Researcher: The target is a lipid/polyisoprenoid-binding YceI-like domain-containing protein from unclassified Flavobacteriaceae.

Target sequence: MKRILCWIIVMFSWTSTAQDKWMLDSENSIIIYEASHFLHDWSGINDNVKGVLLEQEGNFQKIAIAMYIRDFDSKNDNRDNNALEILDVLKFPKIEFFSEKITTATDSLSFNGELSFHGIRLNKTIFASANATENTFVLKGAFKMILSEFEVPLPSFMLRKMEDEIAIKYALHFKKPNR

Starting binder: MSQFEEDYDTYQRYAALPGLSDEEAFRRFLDNDDRRHDIRLRREAALANPEEPDDSGFAEIQAELDEVDAAQ

Computed backbone of the complex, before any changes:
């Protein structure tokens, strides 16, 4: 009786909820969008991505990714400024992805979560390959976004709309501090 | 201190606050980071200007940075 009670108390005292936090290294991370219209393709690069990846005892628990739309650079200021107006950046300045459902598949990770863009939140499942070292995770992958699902108006040129589908490519470096 | 180490330390301060979800802590981290970056860009632009403002202008920028550093 008393020994069982002492064991229970020790068991509860030993439960650890310690959580490792992997911070996104913005200086080594990149997200690219690729867009097209009939006769023209272009891309934009964001190298100011912020994120955190939460782990407990080797199991990834949560990921949070955010970036400002204004930080995408397509090397064409008029195009970038037009995108800010179309996307109503003063009201919706950020793209965010949050996931609490992370699973390991063969040779990849799967993130089931919510993608927030243009004031719309949609559930998305995103797959990434992972290259892990002791202190670094590099997540690489691609997925497609459908702009009309986010209620983005598609501009027209020469009576043709821009393509509704945008390709997203990324290489995200997460690491822990050296301390 | 590197940008990575500053980001990590700042996020940790918000993540330690009681009553915040992980998403809320991350969003506060983003708001803090944006304000710090904007303040530093304004400071760099002021320093690059050939006409040097009086010391009150730089003191005001420094006070804003100190306020951000003190905020939760």
């Amino acid at each position: 009786m008393k020994r069982i009670l002492c064991w229970i108390i020790v068991m509860f005292s030993w439960t650890s909820t310690a959580q490792d936090k992997w911070m996104l290294d913005s200086e080594n991370s990149i997200i690219i969008y690729e867009a097209s219209h009939f006769l023209h393709d272009w891309s934009g690069i964001n190298d100011n991505v912020k994120g955190v990846l939460l782990e407990q005892e080797g199991n990834f628990q949560k990921i949070a990714i955010a970036m400002y739309i204004r930080d995408f650079d397509s090397k064409n200021d008029n195009r970038d400024n037009n995108a800010l107006e179309i996307l109503d950046v003063l009201k919706f300045p950020k793209i965010e992805f949050f996931s609490e459902k992370i699973t390991t598949a063969t040779d990849s990770l799967s993130f089931n979560g919510e993608l927030s863009f243009h004031g719309i939140r949609l559930n998305k499942t995103i797959f990434a390959s992972a290259n892990a070292t002791e202190n670094t995770f590099v997540l690489k992958g691609a997925f497609k976004m459908i702009l009309s699902e986010f209620e983005v108006p598609l501009p027209s040129f020469m009576l043709r709309k821009m393509e509704d589908e945008i390709a997203i490519k990324y290489a995200l470096h997460f690491k822990k501090p050296n301390r | 201190m590197s940008q990575f180490e500053e980001d990590y330390d700042t996020y940790q301060r918000y993540a330690a606050l009681p009553g915040l979800s992980d998403e809320e802590a991350f969003r506060r981290f983003l708001d803090n980071d944006d304000r710090r970056h904007d303040i530093r860009l304004r400071r760099e632009a002021a320093l690059a200007n050939p006409e040097e403002p009086d010391d009150s202008g730089f003191a005001e920028i420094q006070a804003e940075l100190d306020e951000v550093d003190a905020a939760q």

Modeller: Every structure and every effect on binding described here comes from computation, not experiment.

Researcher: Would Tyr8Phe, in the binder's first helix, strengthen its grip on the target?

Modeller: No, predicted binding stays roughly where it was. Both rings rest against the target's Pro177, and phenylalanine also reaches its Met23. The tyrosine hydroxyl appears to add little. The starting binder remains the working design.

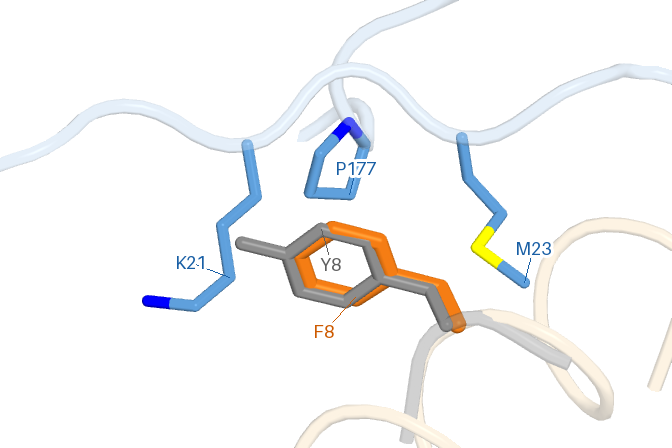
Tyr8Phe, with the old side chain gray, the new one orange, and target residues Lys21, Met23 and Pro177 blue. Only one of the repeated predictions is pictured each time, with dashes for its possible hydrogen bonds; the text follows the consensus of the predictions, so the two can differ.

Researcher: Does Tyr11Arg/Ala15Gly, in the same helix, weaken or strengthen binding?

Modeller: It greatly weakens predicted binding. The binder's Tyr11 lies against the target's strand residues Lys21, Met23 and Val52, and binder Ala15 grazes that lysine. The variant cannot be placed reliably, so its contacts are unknown. Arginine may be unwelcome beside a lysine, and glycine may loosen the helix, but their effects cannot be separated.

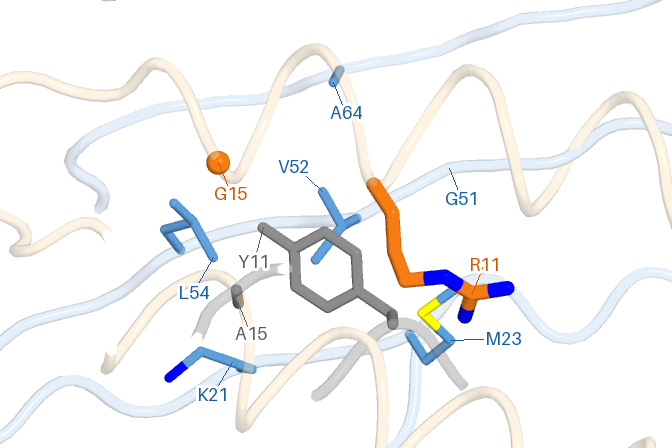
Tyr11Arg/Ala15Gly laid onto the earlier design's pose, with target Lys21, Met23, Val52 and nearby residues.

Researcher: Does the Arg27Lys variant, changed in the second helix, lose affinity?

Modeller: No, predicted affinity is preserved. The arginine's salt bridge to the target's Glu96 disappears, lysine finds no lasting partner, and the binder shifts position. That bridge therefore seems dispensable, though the working design keeps arginine.

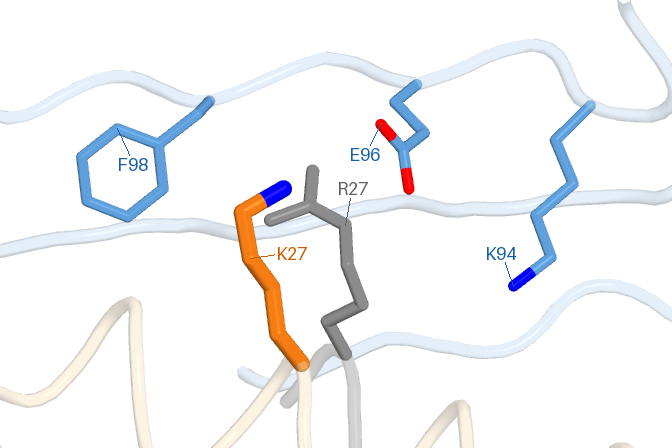
Arg27Lys with target Lys94, Glu96 and Phe98.

Researcher: Is the Pro50Gly variant worse at binding than the working design?

Modeller: No, it is predicted to be better, and it becomes the working design. Neither residue at this binder loop position makes lasting contact with the target, so the contacts do not explain the gain.

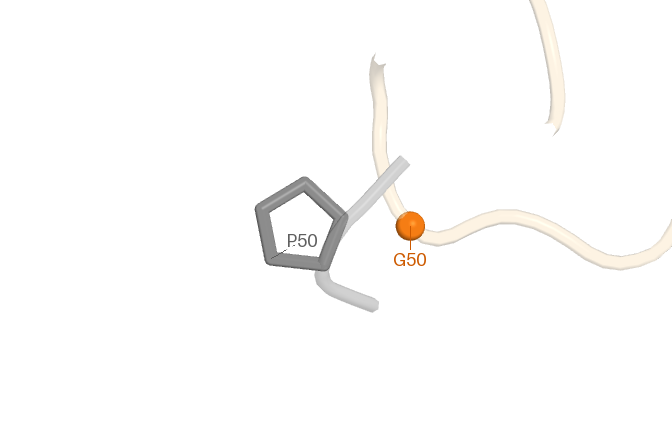
Pro50Gly, with no target residue near enough to draw.

Researcher: Would Phe29Asp, in the second helix, tighten the grip?

Modeller: No, the modelled grip is far weaker. Phenylalanine lies against the target's Met23 and Lys50, whereas aspartate only brushes Met23. Binder Asp7 also loses its salt bridge to target Lys50. The target's Lys21 loses touch with binder Ala15 and gains hydrogen bonds from binder Tyr8 and Gln12, which apparently cannot make up for the lost nonpolar cover and bridge.

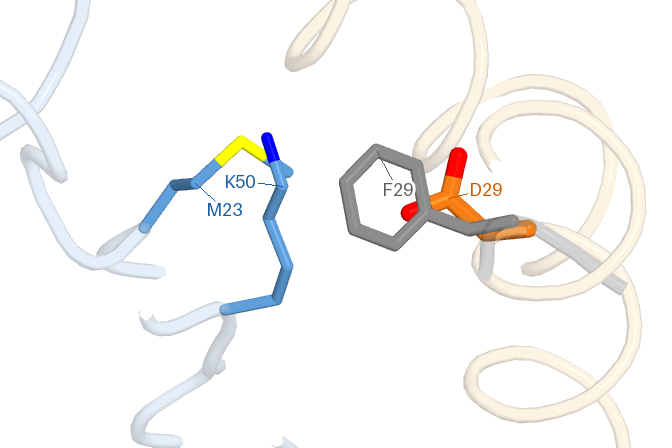
Phe29Asp with target Met23 and Lys50.

Researcher: Does Phe26Leu, a helical turn earlier, weaken or strengthen binding?

Modeller: It sharply weakens computed binding. The ring spreads across the target's strands at Lys50, Gly51, Val52, Ala64, Ala66 and Phe98. Leucine reaches only Val52 and Ala64, and binder Ala15 loses contact with target Lys21. The small glycine and alanines probably leave room for a broad, flat ring, which leucine cannot fill despite being hydrophobic.

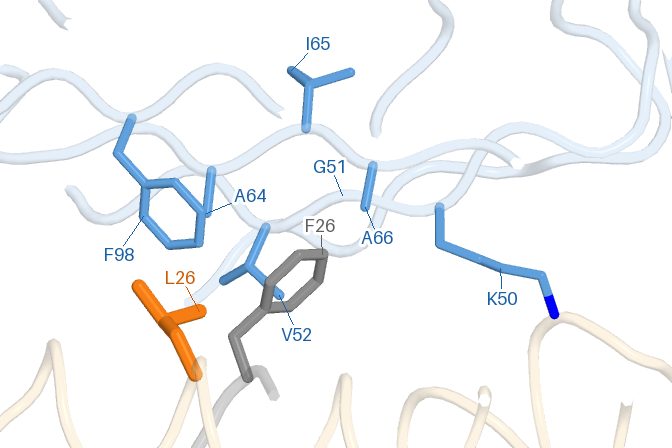
Phe26Leu with target residues including Gly51, Val52, Ala64, Ala66 and Phe98.

Researcher: Does the Tyr8Phe/Tyr11Phe variant lose affinity?

Modeller: Yes, predicted affinity falls. Both rings keep their partners, but contacts vanish between binder Ala15 and target Lys21, and between binder Asp22 and target Lys62. Tyr8Phe alone is neutral in the starting binder, so suspicion falls on removing Tyr11's hydroxyl, although no hydrogen bond to the target accounts for its value.

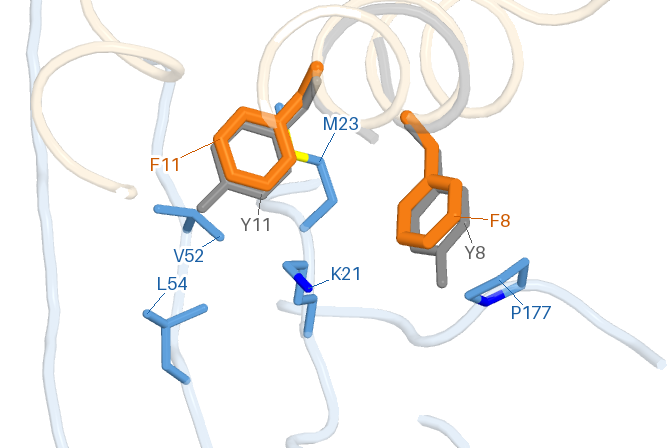
Tyr8Phe/Tyr11Phe with target Lys21, Met23, Val52, Leu54 and Pro177.

Researcher: Is the Phe29Glu variant worse at binding than the working design?

Modeller: Yes, it is predicted to be far worse. The ring that covers target Met23 and Lys50 is gone, and no dependable bound arrangement emerges. Both acidic replacements fare badly despite the nearby lysine, suggesting that this spot needs nonpolar surface against the methionine and the lysine's hydrocarbon stem.

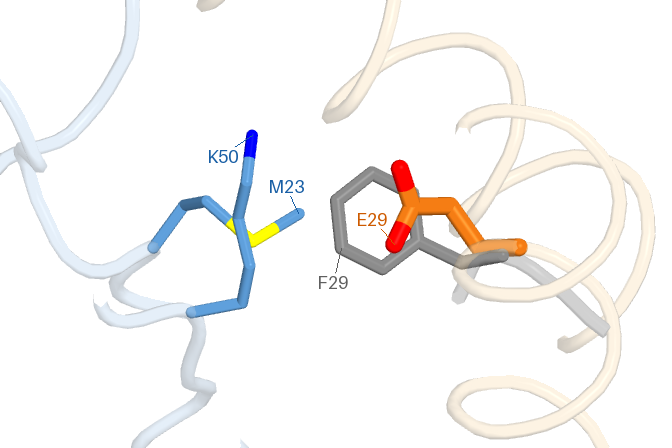
Phe29Glu with target Met23 and Lys50.

Researcher: Would Asp38Gln, further along the second helix, strengthen the binder's hold?

Modeller: Yes, it strengthens predicted binding. Aspartate has no lasting partner, while the longer, neutral glutamine settles against the target's helical Arg70. That contact may outweigh what is lost: binder Ala15's contact with target Lys21, and binder Asp34's hydrogen bond to target Tyr68. Asp38Gln joins Pro50Gly in the working design.

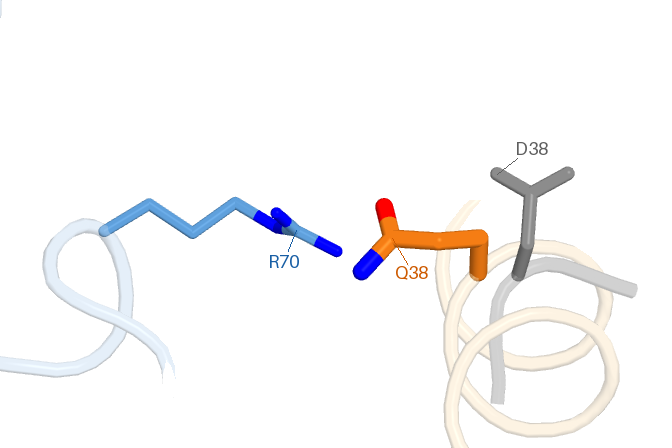
Asp38Gln with target Arg70.

Researcher: On this background, does Tyr8Phe weaken or strengthen binding?

Modeller: Neither; computed binding is steady. Either ring touches target Met23 and Pro177. Binder Phe4 picks up contacts with target Leu24 and Pro177 without evident benefit, so tyrosine stays.

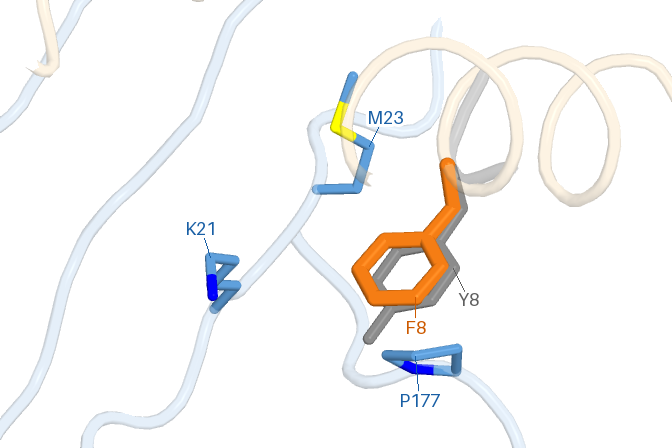
Tyr8Phe with target Lys21, Met23 and Pro177.

Researcher: Does the Asn32Val/Asp33Ala variant, changed in the second helix, lose affinity?

Modeller: No, it gains predicted affinity, and both replacements enter the working design. Binder position 32 has no persistent target contact either way. At 33, alanine still leans on target Lys50 but gives up aspartate's salt bridge to it. Alanine generally suits a helix better than aspartate, which might help, but the contacts do not explain the gain and neither replacement can be credited alone.

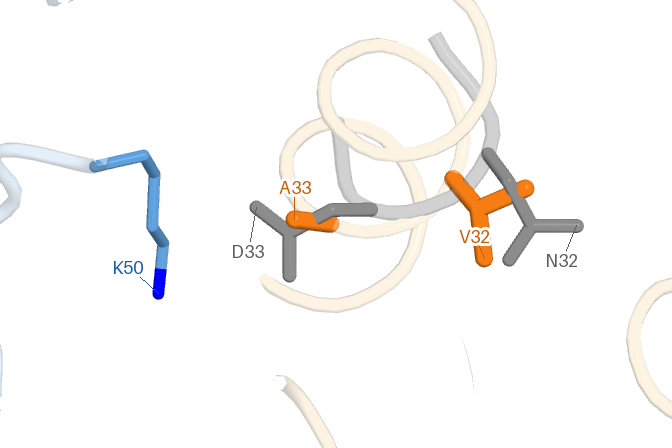
Asn32Val/Asp33Ala with target Lys50.

Researcher: With those in place, is the Tyr8Phe variant worse than the working design?

Modeller: No, their predicted binding is comparable. Phenylalanine keeps target Met23 and Pro177 and adds Lys21, while binder Phe29 loses touch with that methionine. The working design is unchanged.

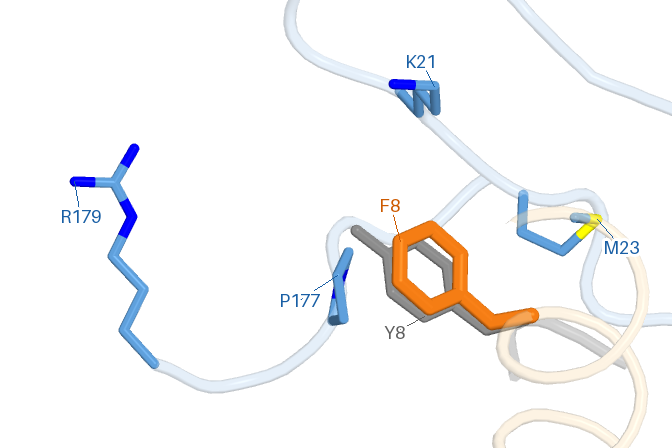
Tyr8Phe with target Lys21, Met23, Pro177 and Arg179.

Researcher: Would Gln3Glu/Tyr8Phe, both in the first helix, strengthen the grip?

Modeller: No, modelled binding stays about level, and neither is kept. Binder Gln3 touches the target's loop residue Glu27. Glutamate puts a like charge there but forms a salt bridge with target Lys50, and those effects may cancel. The ring at 8 keeps its partners. Elsewhere, binder Phe4 reaches target Leu24, and binder Glu23 comes near the similarly charged target Glu100.

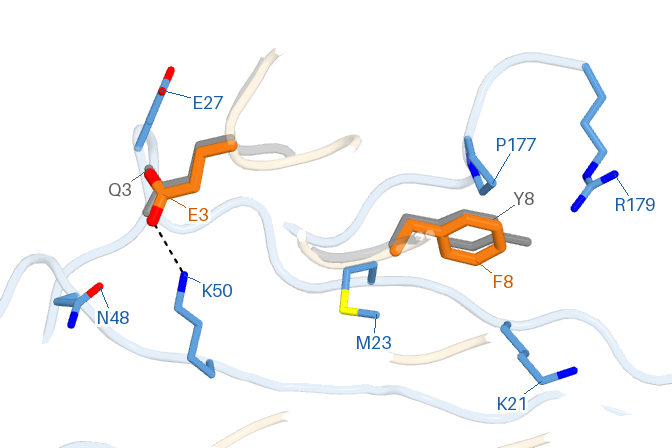
Gln3Glu/Tyr8Phe with target residues including Met23, Glu27, Lys50 and Pro177.

Researcher: Does Asp22Glu, early in the second helix, weaken or strengthen binding?

Modeller: Neither; predicted binding holds steady. Both acids lie against target Leu54 and Lys62 and form a salt bridge with the lysine, so the extra length seems tolerated. Binder Gln12 loses contact with target Lys21 at no apparent cost. Aspartate stays.

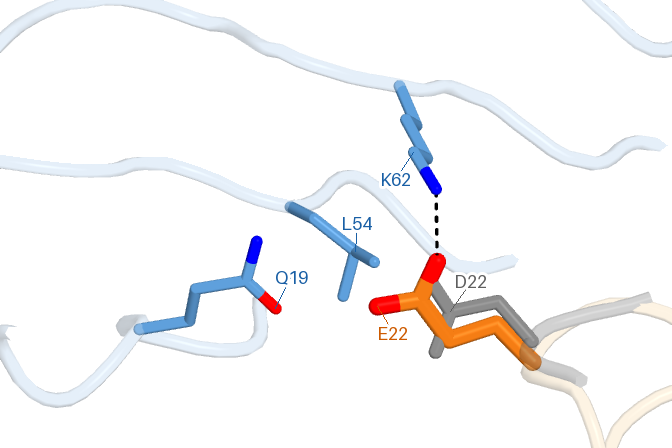
Asp22Glu with target Gln19, Leu54 and Lys62.

Researcher: Does the Asp7Tyr/Asp22Gln variant, with a replacement in each of those helices, lose affinity?

Modeller: Yes, much of the predicted affinity is lost. Tyrosine still touches target Lys50 and glutamine still touches target Leu54, but the salt bridges to the target's Lys50 and Lys62 are gone. Binder Gln12 again parts from target Lys21, which is tolerated in Asp22Glu. Lost charge pairing is thus a likely cause, though I cannot say which replacement matters more.

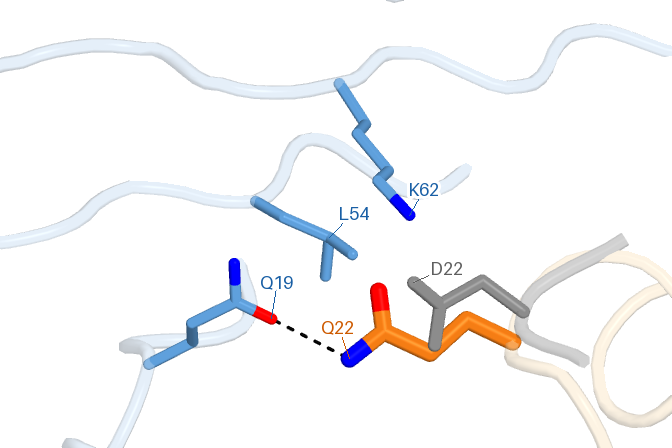
Asp22Gln with target Gln19, Leu54 and Lys62.

Researcher: Is the His37Lys variant, changed in the second helix, worse than the working design?

Modeller: No, they are predicted to be comparable. Histidine touches target Asn48 and hydrogen-bonds to target Asp71. Lysine exchanges these for a salt bridge to that aspartate, apparently an even trade, so histidine stays.

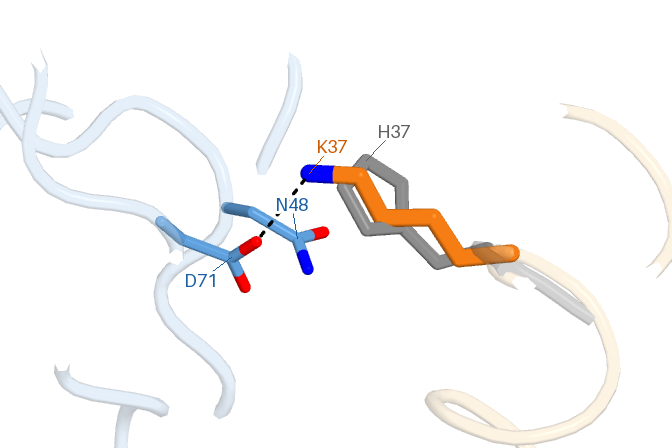
His37Lys with target Asn48 and Asp71.

Researcher: Which design ranks best overall?

Modeller: The one carrying Asn32Val/Asp33Ala/Asp38Gln/Pro50Gly. It is predicted to bind far better than the starting binder, and its interface is modelled with confidence.

Its sequence: MSQFEEDYDTYQRYAALPGLSDEEAFRRFLDVADRRHQIRLRREAALANGEEPDDSGFAEIQAELDEVDAAQ

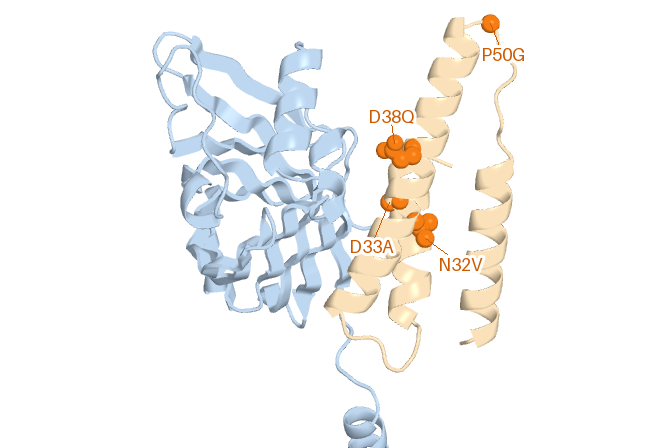
The whole final complex, with the target pale blue, the binder pale orange, and side chains that differ from the start as orange spheres.

Researcher: What does this target want from a binder?

Modeller: The predictions favor aromatic rings laid across the target's strands: binder Phe26 over the patch around target Gly51, Val52, Ala64 and Ala66, and binder Phe29 against target Met23 and Lys50. They also favor Tyr11 on the binder, and acids at its positions 7 and 22 facing target Lys50 and Lys62, though that evidence comes from paired replacements. Either acid serves at 22.

Elsewhere on the binder, they favor glutamine at 38 against target Arg70, glycine at loop position 50, and Val32 together with Ala33. Position 8 accepts tyrosine or phenylalanine, and 27 and 37 tolerate lysine. They argue against leucine at 26, an acid at 29, Tyr11Arg with Ala15Gly, removing the hydroxyls at both 8 and 11, and neutralizing 7 and 22 together. Salt bridges need judging individually, since variants lacking the one from binder position 27 or 33 show no predicted penalty.